Editing an antibody against a Rotaria DUF4476 protein

The target was a DUF4476 domain-containing protein from Rotaria.

Target sequence: MNSSMFDYLVRTVKKNNCPIYQMETIQVAIGAAGQVSGSQVAQLLKSVSTDDDKLELAKMAYGYAVDPASYATIVGETFSSSYTKAVLNAYIQRHW

Starting antibody Fv, numbered sequentially along each chain: VH: EVQLVQSGAEVKKPGESLKISCKGSGYTFTRYYIGWVRQMPGKGLEWMGIIFPGQGNTRYSPSFQGQVTISADKSISTAYLQWSSLKASDTAMYYCARFDMVKRSYDFWGQGTLVTVSS VL: DIQMTQSPSSLSASVGDRVTITCRASQSIENELNWYQQKPGKAPKLLIYAASKLQSGVPSRFSGSGSGTDFTLTISSLQPEDFATYYCQQVYDTPWTFGQGTKVEVK

Here is the predicted structure of the unmutated complex.
């Protein structure tokens, strides 16, 4: 995702605390951009409150990742539980 | 227009080395996986493995792990399949194909490289 | 490894026939199944991805259905250019195995 689009998305997601709006806004923006880095995903997930919502977005965004080999490590650091990190790792190992 | 162009047919003897190529054009080469698929004469398709040229990471089918090397040179948008010592059983058609991670499918294929290994 | 079994291995059909090919996975693969068409001397061509989604430029007479372990490719009215071999492929877990193929021949 280019830097200006990313900066706008980060500000938009920070201003709206509604989980449904955050989830939809992030998913639409990533799909429209066609690509995203693991660090961009990690930044966006900092505004998302629950590990369940973070995991849903992380799985969806993985198909757009420009850095799939490092994605799980970078994005996994946003989770509060080691269980959710393990779930993402298993998903990525299966969905290569 | 997306294209994958493979190197030409090869006739080899058992024990010889070989490196065949797959050049991508018409898209950002580093954004897609490249897979290799074997088809033995009169047989079906066999998945050999995959590479992400943007990072160089690979995954092999257990049937091909240690038997071939998959690599890429992203500076020339080219993926490779390589044998250090060919066997007669390596006689086959070899396809490269681009894997789209969103669709999770091989959406564009090379024309194939026929490798014949005989004494 | 996930085994993919196609049925039938071959079939004879006439232009205009409805053709159905099945693919069974040895374990659930959700919807992570692709269908390819291959003509003699040519590379495979993607027809269907995600079990049921039609690839761009593929005629609407091709459709896919199923989820879990059982999948179907249907050609609603067979055309002369549809005589080929068809392969399913799972992309749920590596190795991304293909079915053994189904050859559709002129009756």

All structures and effects on binding described here were predicted by computation, and none was measured.

The first mutant combined heavy F52W with light Y92L. Heavy Phe52, in CDR-H2, had rested against target Val66 and Pro68, while light Tyr92, in CDR-L3, had lain against target Arg94 and hydrogen-bonded to it. The mutant ranked far worse than the starting design and could not be placed reliably on the target. The larger ring may have crowded the interface, or leucine may have served Arg94 poorly, but the two effects could not be separated.

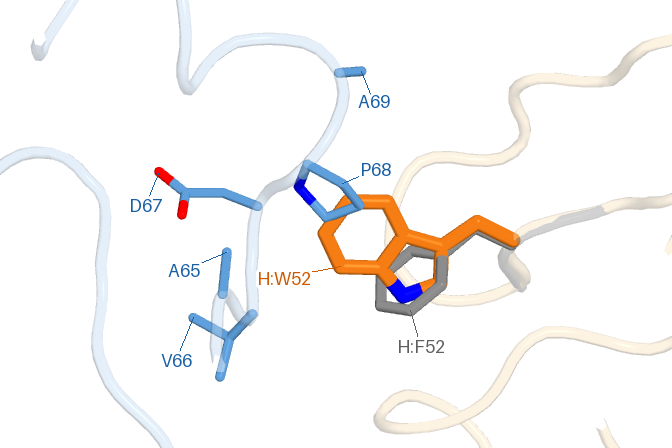
Heavy F52W, overlaid on the earlier pose, with the old side chain gray, the new one orange and target residues Ala65 to Ala69 blue. Here and below, any dashes link polar atoms that lie close in one sampled model; the text goes by what most predictions agree on, which may be fewer bonds.

Heavy T58A shortened a CDR-H2 residue that only grazed target Trp96. This edit was predicted to be very damaging, and no dependable binding arrangement emerged. So faint a contact did not explain so large a loss.

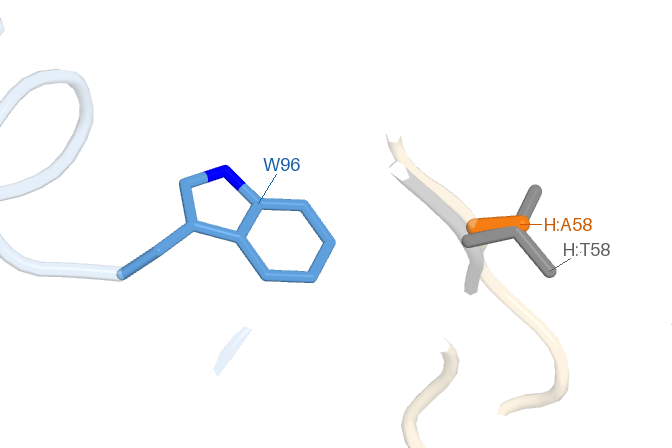
Heavy T58A beside target Trp96.

Light E32K and light Y92R were tried together. Light Glu32, in CDR-L1, had hydrogen-bonded to target His95, and light Tyr92 to target Arg94. The result was a much poorer predicted binder than the starting design, with an uncertain position on the target. Added positive charge near Arg94 or loss of the bond to His95 may have contributed.

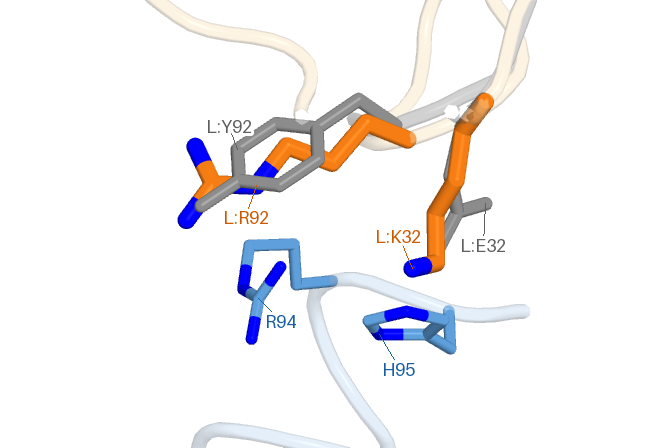
Light E32K and Y92R, overlaid on the earlier pose, with target Arg94 and His95.

Another mutant paired heavy F52L with heavy R104H. It replaced the ring against target Val66 and Pro68, along with a CDR-H3 arginine that lay against target His95 and hydrogen-bonded to the backbone of His95 and Trp96. The pair was expected to hurt greatly, so the starting design stood. No reliable complex was obtained. Both shorter side chains may have failed to reach their partners, though neither could be blamed individually.

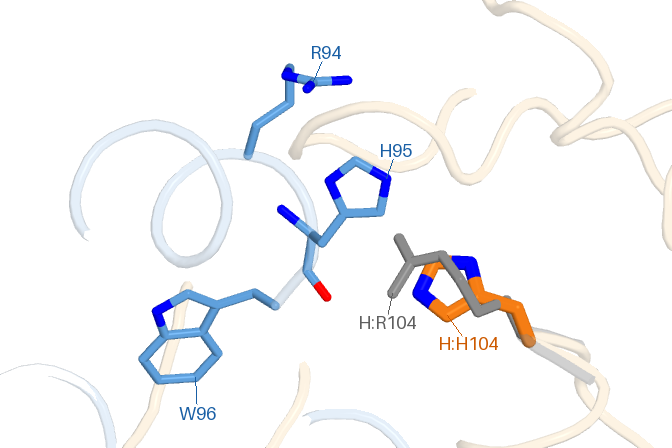
Heavy R104H, overlaid on the earlier pose, with target Arg94, His95 and Trp96.

Heavy M101R changed a CDR-H3 methionine that sat against target Tyr62 and Gly63. The mutant ranked better and became the best design so far. Heavy Arg101 hydrogen-bonded to the backbone of target Tyr62 and Ala65 and touched Gly63 and Pro68, although heavy Val102 lost its contact with Gly63. Backbone carbonyls are often exposed where a helix gives way to a loop, and the long arginine probably supplied donors that methionine lacked.

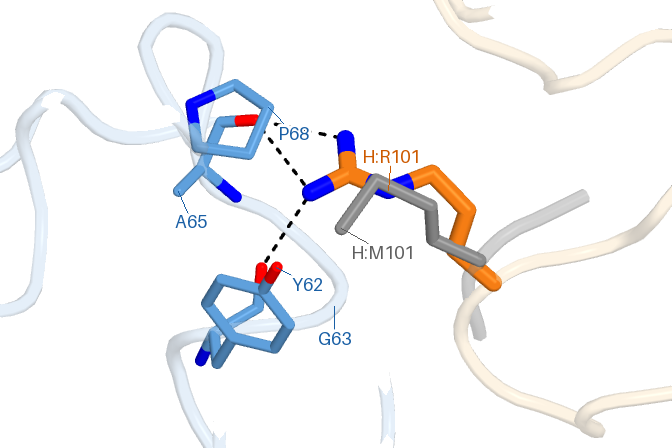
Heavy M101R among target Tyr62, Gly63, Ala65 and Pro68.

With M101R carried forward, heavy T58Q replaced the threonine at the fringe of target Trp96. The edit was predicted to be tolerated, ranking about level with the best design so far, and was not kept. Glutamine also just brushed Trp96. The contrast with alanine might reflect a local need for a larger or polar side chain, although the two edits were made in different backgrounds.

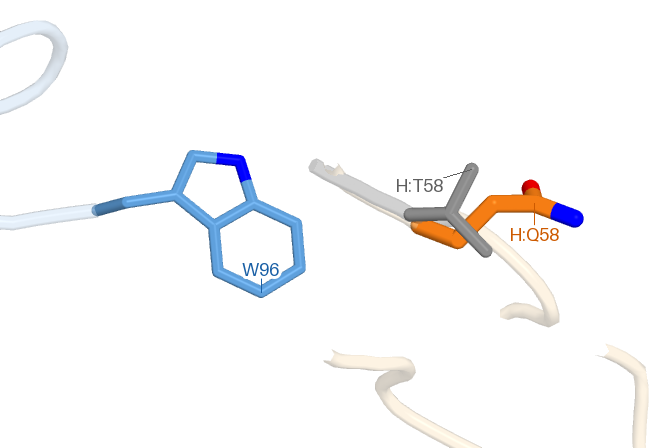
Heavy T58Q beside target Trp96.

Heavy R104K kept the positive charge of an arginine that, in the best design so far, lay against target His95 and bonded to its backbone. This mutant ranked worse. Lysine still touched His95 but bonded to the side chains of target Tyr91 and His95 instead, and light Tyr92 lost its bond to target Arg94. Charge alone was apparently insufficient, perhaps because the broad guanidinium group of arginine engaged the backbone better.

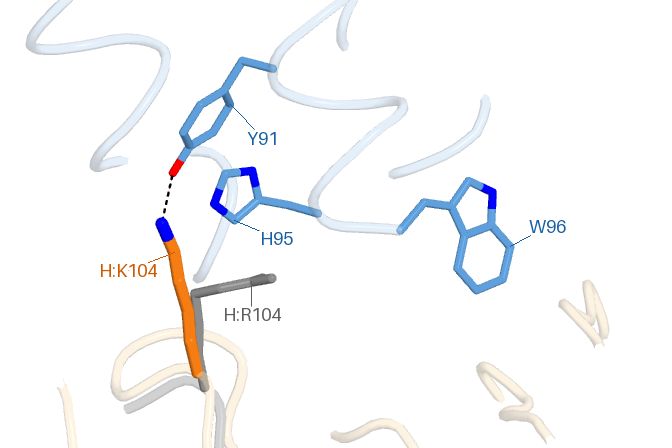
Heavy R104K with target Tyr91, His95 and Trp96.

Heavy R104K was next combined with light Y92R, altering both the arginine bonded to the target His95 backbone and the tyrosine bonded to target Arg94. Relative to the best design so far, the combination was predicted to be severely damaging. Its placement was too uncertain for any contacts to explain the loss.

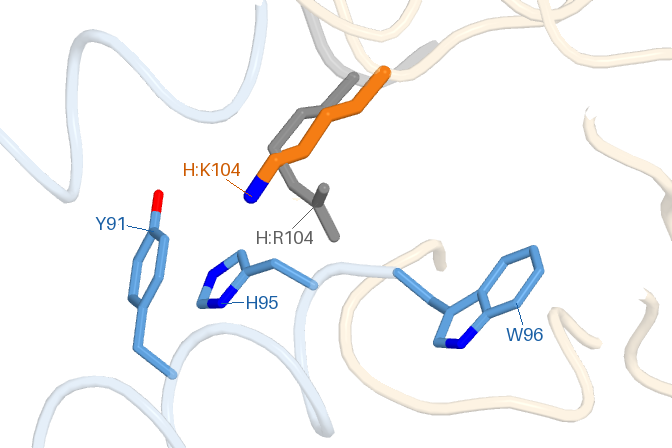
Heavy R104K in the double mutant, with target Tyr91, His95 and Trp96.

Light Y92R was then made alone, removing the ring and hydroxyl that met target Arg94. It gave a better predicted binder and joined M101R in the best design so far. Light Arg92 itself only skimmed target Arg94 and His95. However, heavy Arg104 gained a hydrogen bond to His95, light Glu32 settled against that histidine, and light Thr94 formed a backbone-to-backbone bond with Arg94. The benefit thus seemed indirect. Its apparent reliance on heavy Arg104 and light Glu32 may explain why Y92R had fared badly when either was also replaced.

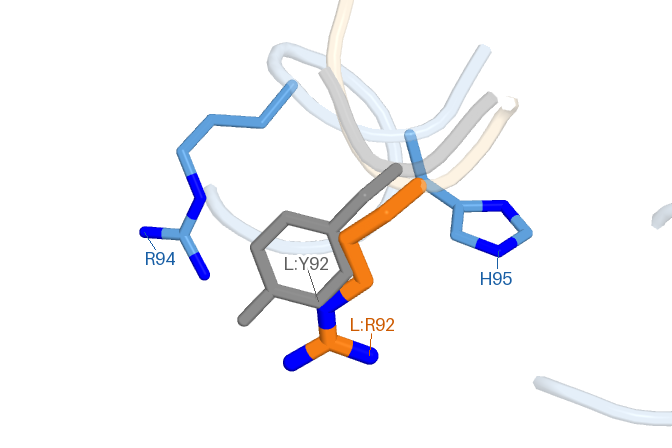
Light Y92R with target Arg94 and His95.

Heavy Q55E put an acid in place of a CDR-H2 glutamine that touched target Asp67 and Pro68 and bonded to the Ala69 backbone. The edit was expected to hurt and was dropped. Glutamate kept those contacts and added packing with Ala69, while light Arg92 came to rest against target Arg94. Yet hydrogen bonds disappeared between heavy Arg59 and the target Gln93 backbone, heavy Arg104 and target His95, and light Thr94 and target Arg94. Repulsion from Asp67 may have shifted the antibody enough to disturb them.

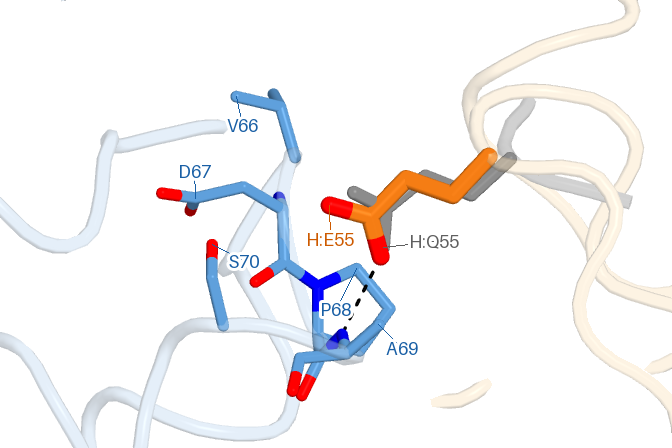
Heavy Q55E beside target residues Val66 to Ser70.

In CDR-H1, heavy Y33R replaced a tyrosine that leaned on target Trp96. The mutant ranked far below the best design so far, and no trustworthy complex was modelled. A flexible, charged side chain was probably a poor substitute for an aromatic ring against the tryptophan.

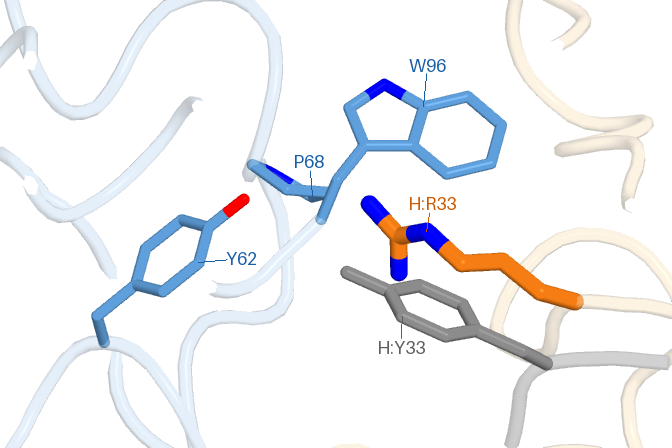
Heavy Y33R with target Tyr62, Pro68 and Trp96.

Heavy Q55E returned alongside light V91T. Heavy Gln55 had contacted target Asp67 through Ala69, whereas light Val91, in CDR-L3, had scarcely reached target His95. Together they made a poorer predicted binder than the best design so far. Glutamate sat much as it had when introduced alone, and threonine made no lasting target contact. The bonds from heavy Arg104 to the His95 side chain and from light Thr94 to the target Arg94 backbone were again lost, suggesting that V91T did not offset the acid's effect.

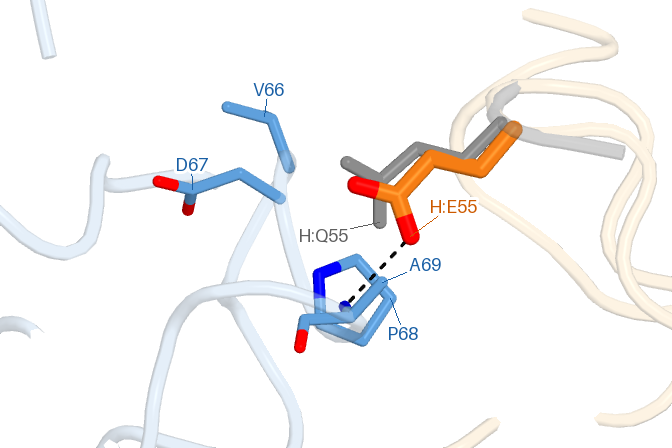
Heavy Q55E in the double mutant, with target residues Val66 to Ala69.

Heavy R59K was paired with heavy S105P. Heavy Arg59, in CDR-H2, had bonded to the target Gln93 backbone and flanked target Trp96, while heavy Ser105, in CDR-H3, had no persistent target contact. The pair was predicted to be advantageous, and both edits entered the best design so far. Lysine reproduced the arginine's contacts and proline made no steady ones, so the contacts left the gain unexplained. Proline might have stiffened the loop, but neither edit was tested alone.

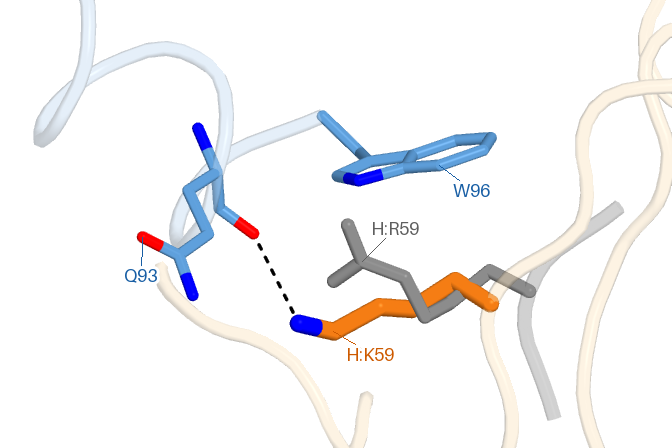
Heavy R59K with target Gln93 and Trp96.

Heavy R101H replaced the arginine that bonded to the backbone of target Tyr62 and Ala65 and touched Gly63 and Pro68. Against the updated design, it ranked far worse. Histidine lay against target Tyr62, Gly63 and Trp96 and bonded to the Trp96 backbone instead, while heavy Arg31 lost its bond to the target Gly34 backbone. Histidine probably lacked the reach and the spread of donors needed at the helix end.

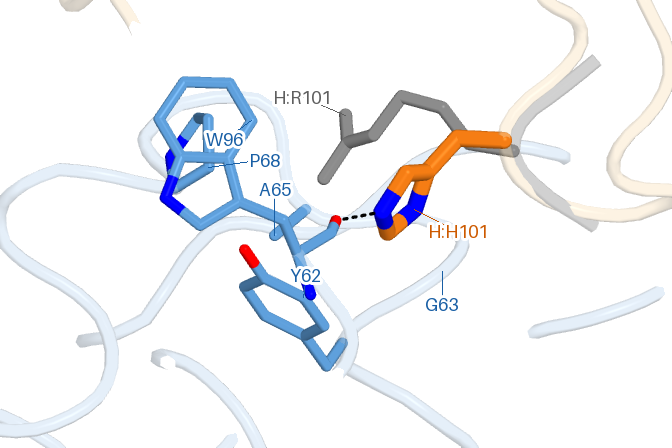
Heavy R101H among target Tyr62, Gly63, Ala65, Pro68 and Trp96.

Heavy Y33Q exchanged the ring beside target Trp96 for an amide. It was expected to hurt substantially and was not kept. Glutamine still touched Trp96, and heavy Arg101 and Val102 gained contacts with target Gly63. However, heavy Gln55 left target Asp67, heavy Lys59 lost its bond to the target Gln93 backbone, and heavy Arg104 lost its bond to the target His95 side chain. Light Arg92 also approached the like-charged target Arg94. Together with Y33R, this suggested that the tyrosine ring helped align the wider interface.

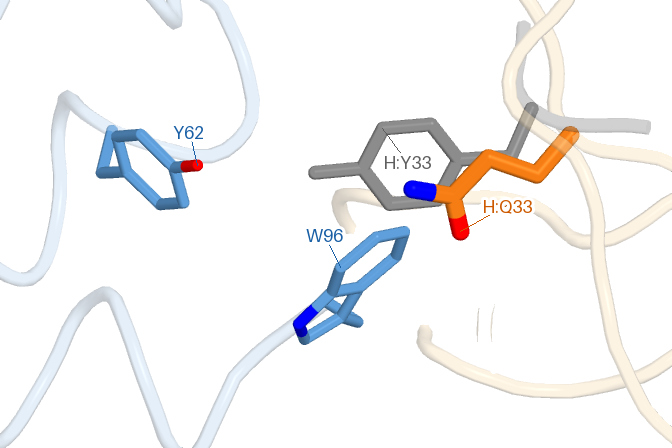
Heavy Y33Q with target Tyr62 and Trp96.

The best design overall carried heavy R59K, M101R and S105P with light Y92R. It ranked far better than the starting design, and its interface was modelled with confidence.

Final sequences: VH: EVQLVQSGAEVKKPGESLKISCKGSGYTFTRYYIGWVRQMPGKGLEWMGIIFPGQGNTKYSPSFQGQVTISADKSISTAYLQWSSLKASDTAMYYCARFDRVKRPYDFWGQGTLVTVSS VL: DIQMTQSPSSLSASVGDRVTITCRASQSIENELNWYQQKPGKAPKLLIYAASKLQSGVPSRFSGSGSGTDFTLTISSLQPEDFATYYCQQVRDTPWTFGQGTKVEVK

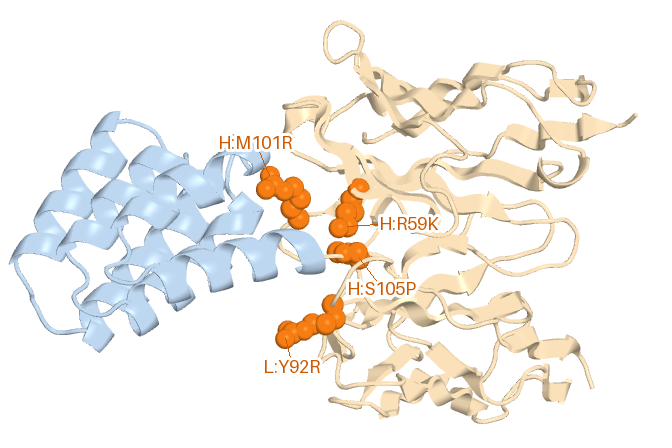
The whole final complex, with the target pale blue, the antibody pale orange and side chains that differ from the start shown as orange spheres.

The predictions favored a binder that engaged two main patches, often through the target's backbone. Along target Tyr62 to Ala69, they favored a long hydrogen-bond donor, arginine, at heavy 101 and neutral glutamine at heavy 55, with heavy Phe52 retained against Pro68. Along target Gln93 to Trp96, they favored aromatic tyrosine at heavy 33 and arginine at heavy 104. Heavy Ile50, Asn57 and Lys59 and light Trp96 helped surround the target's tryptophan, while the acidic light Glu32 and Asp93 met target His95 and Arg94, respectively. Arginine at light 92 was favored only with heavy Arg104 and light Glu32 intact, and heavy Lys59 and Pro105 were supported only as a pair. The predictions argued against placing an acid beside target Asp67, removing the ring at heavy 33, shortening the arginines at heavy 101 and 104, and trimming heavy Thr58 to alanine.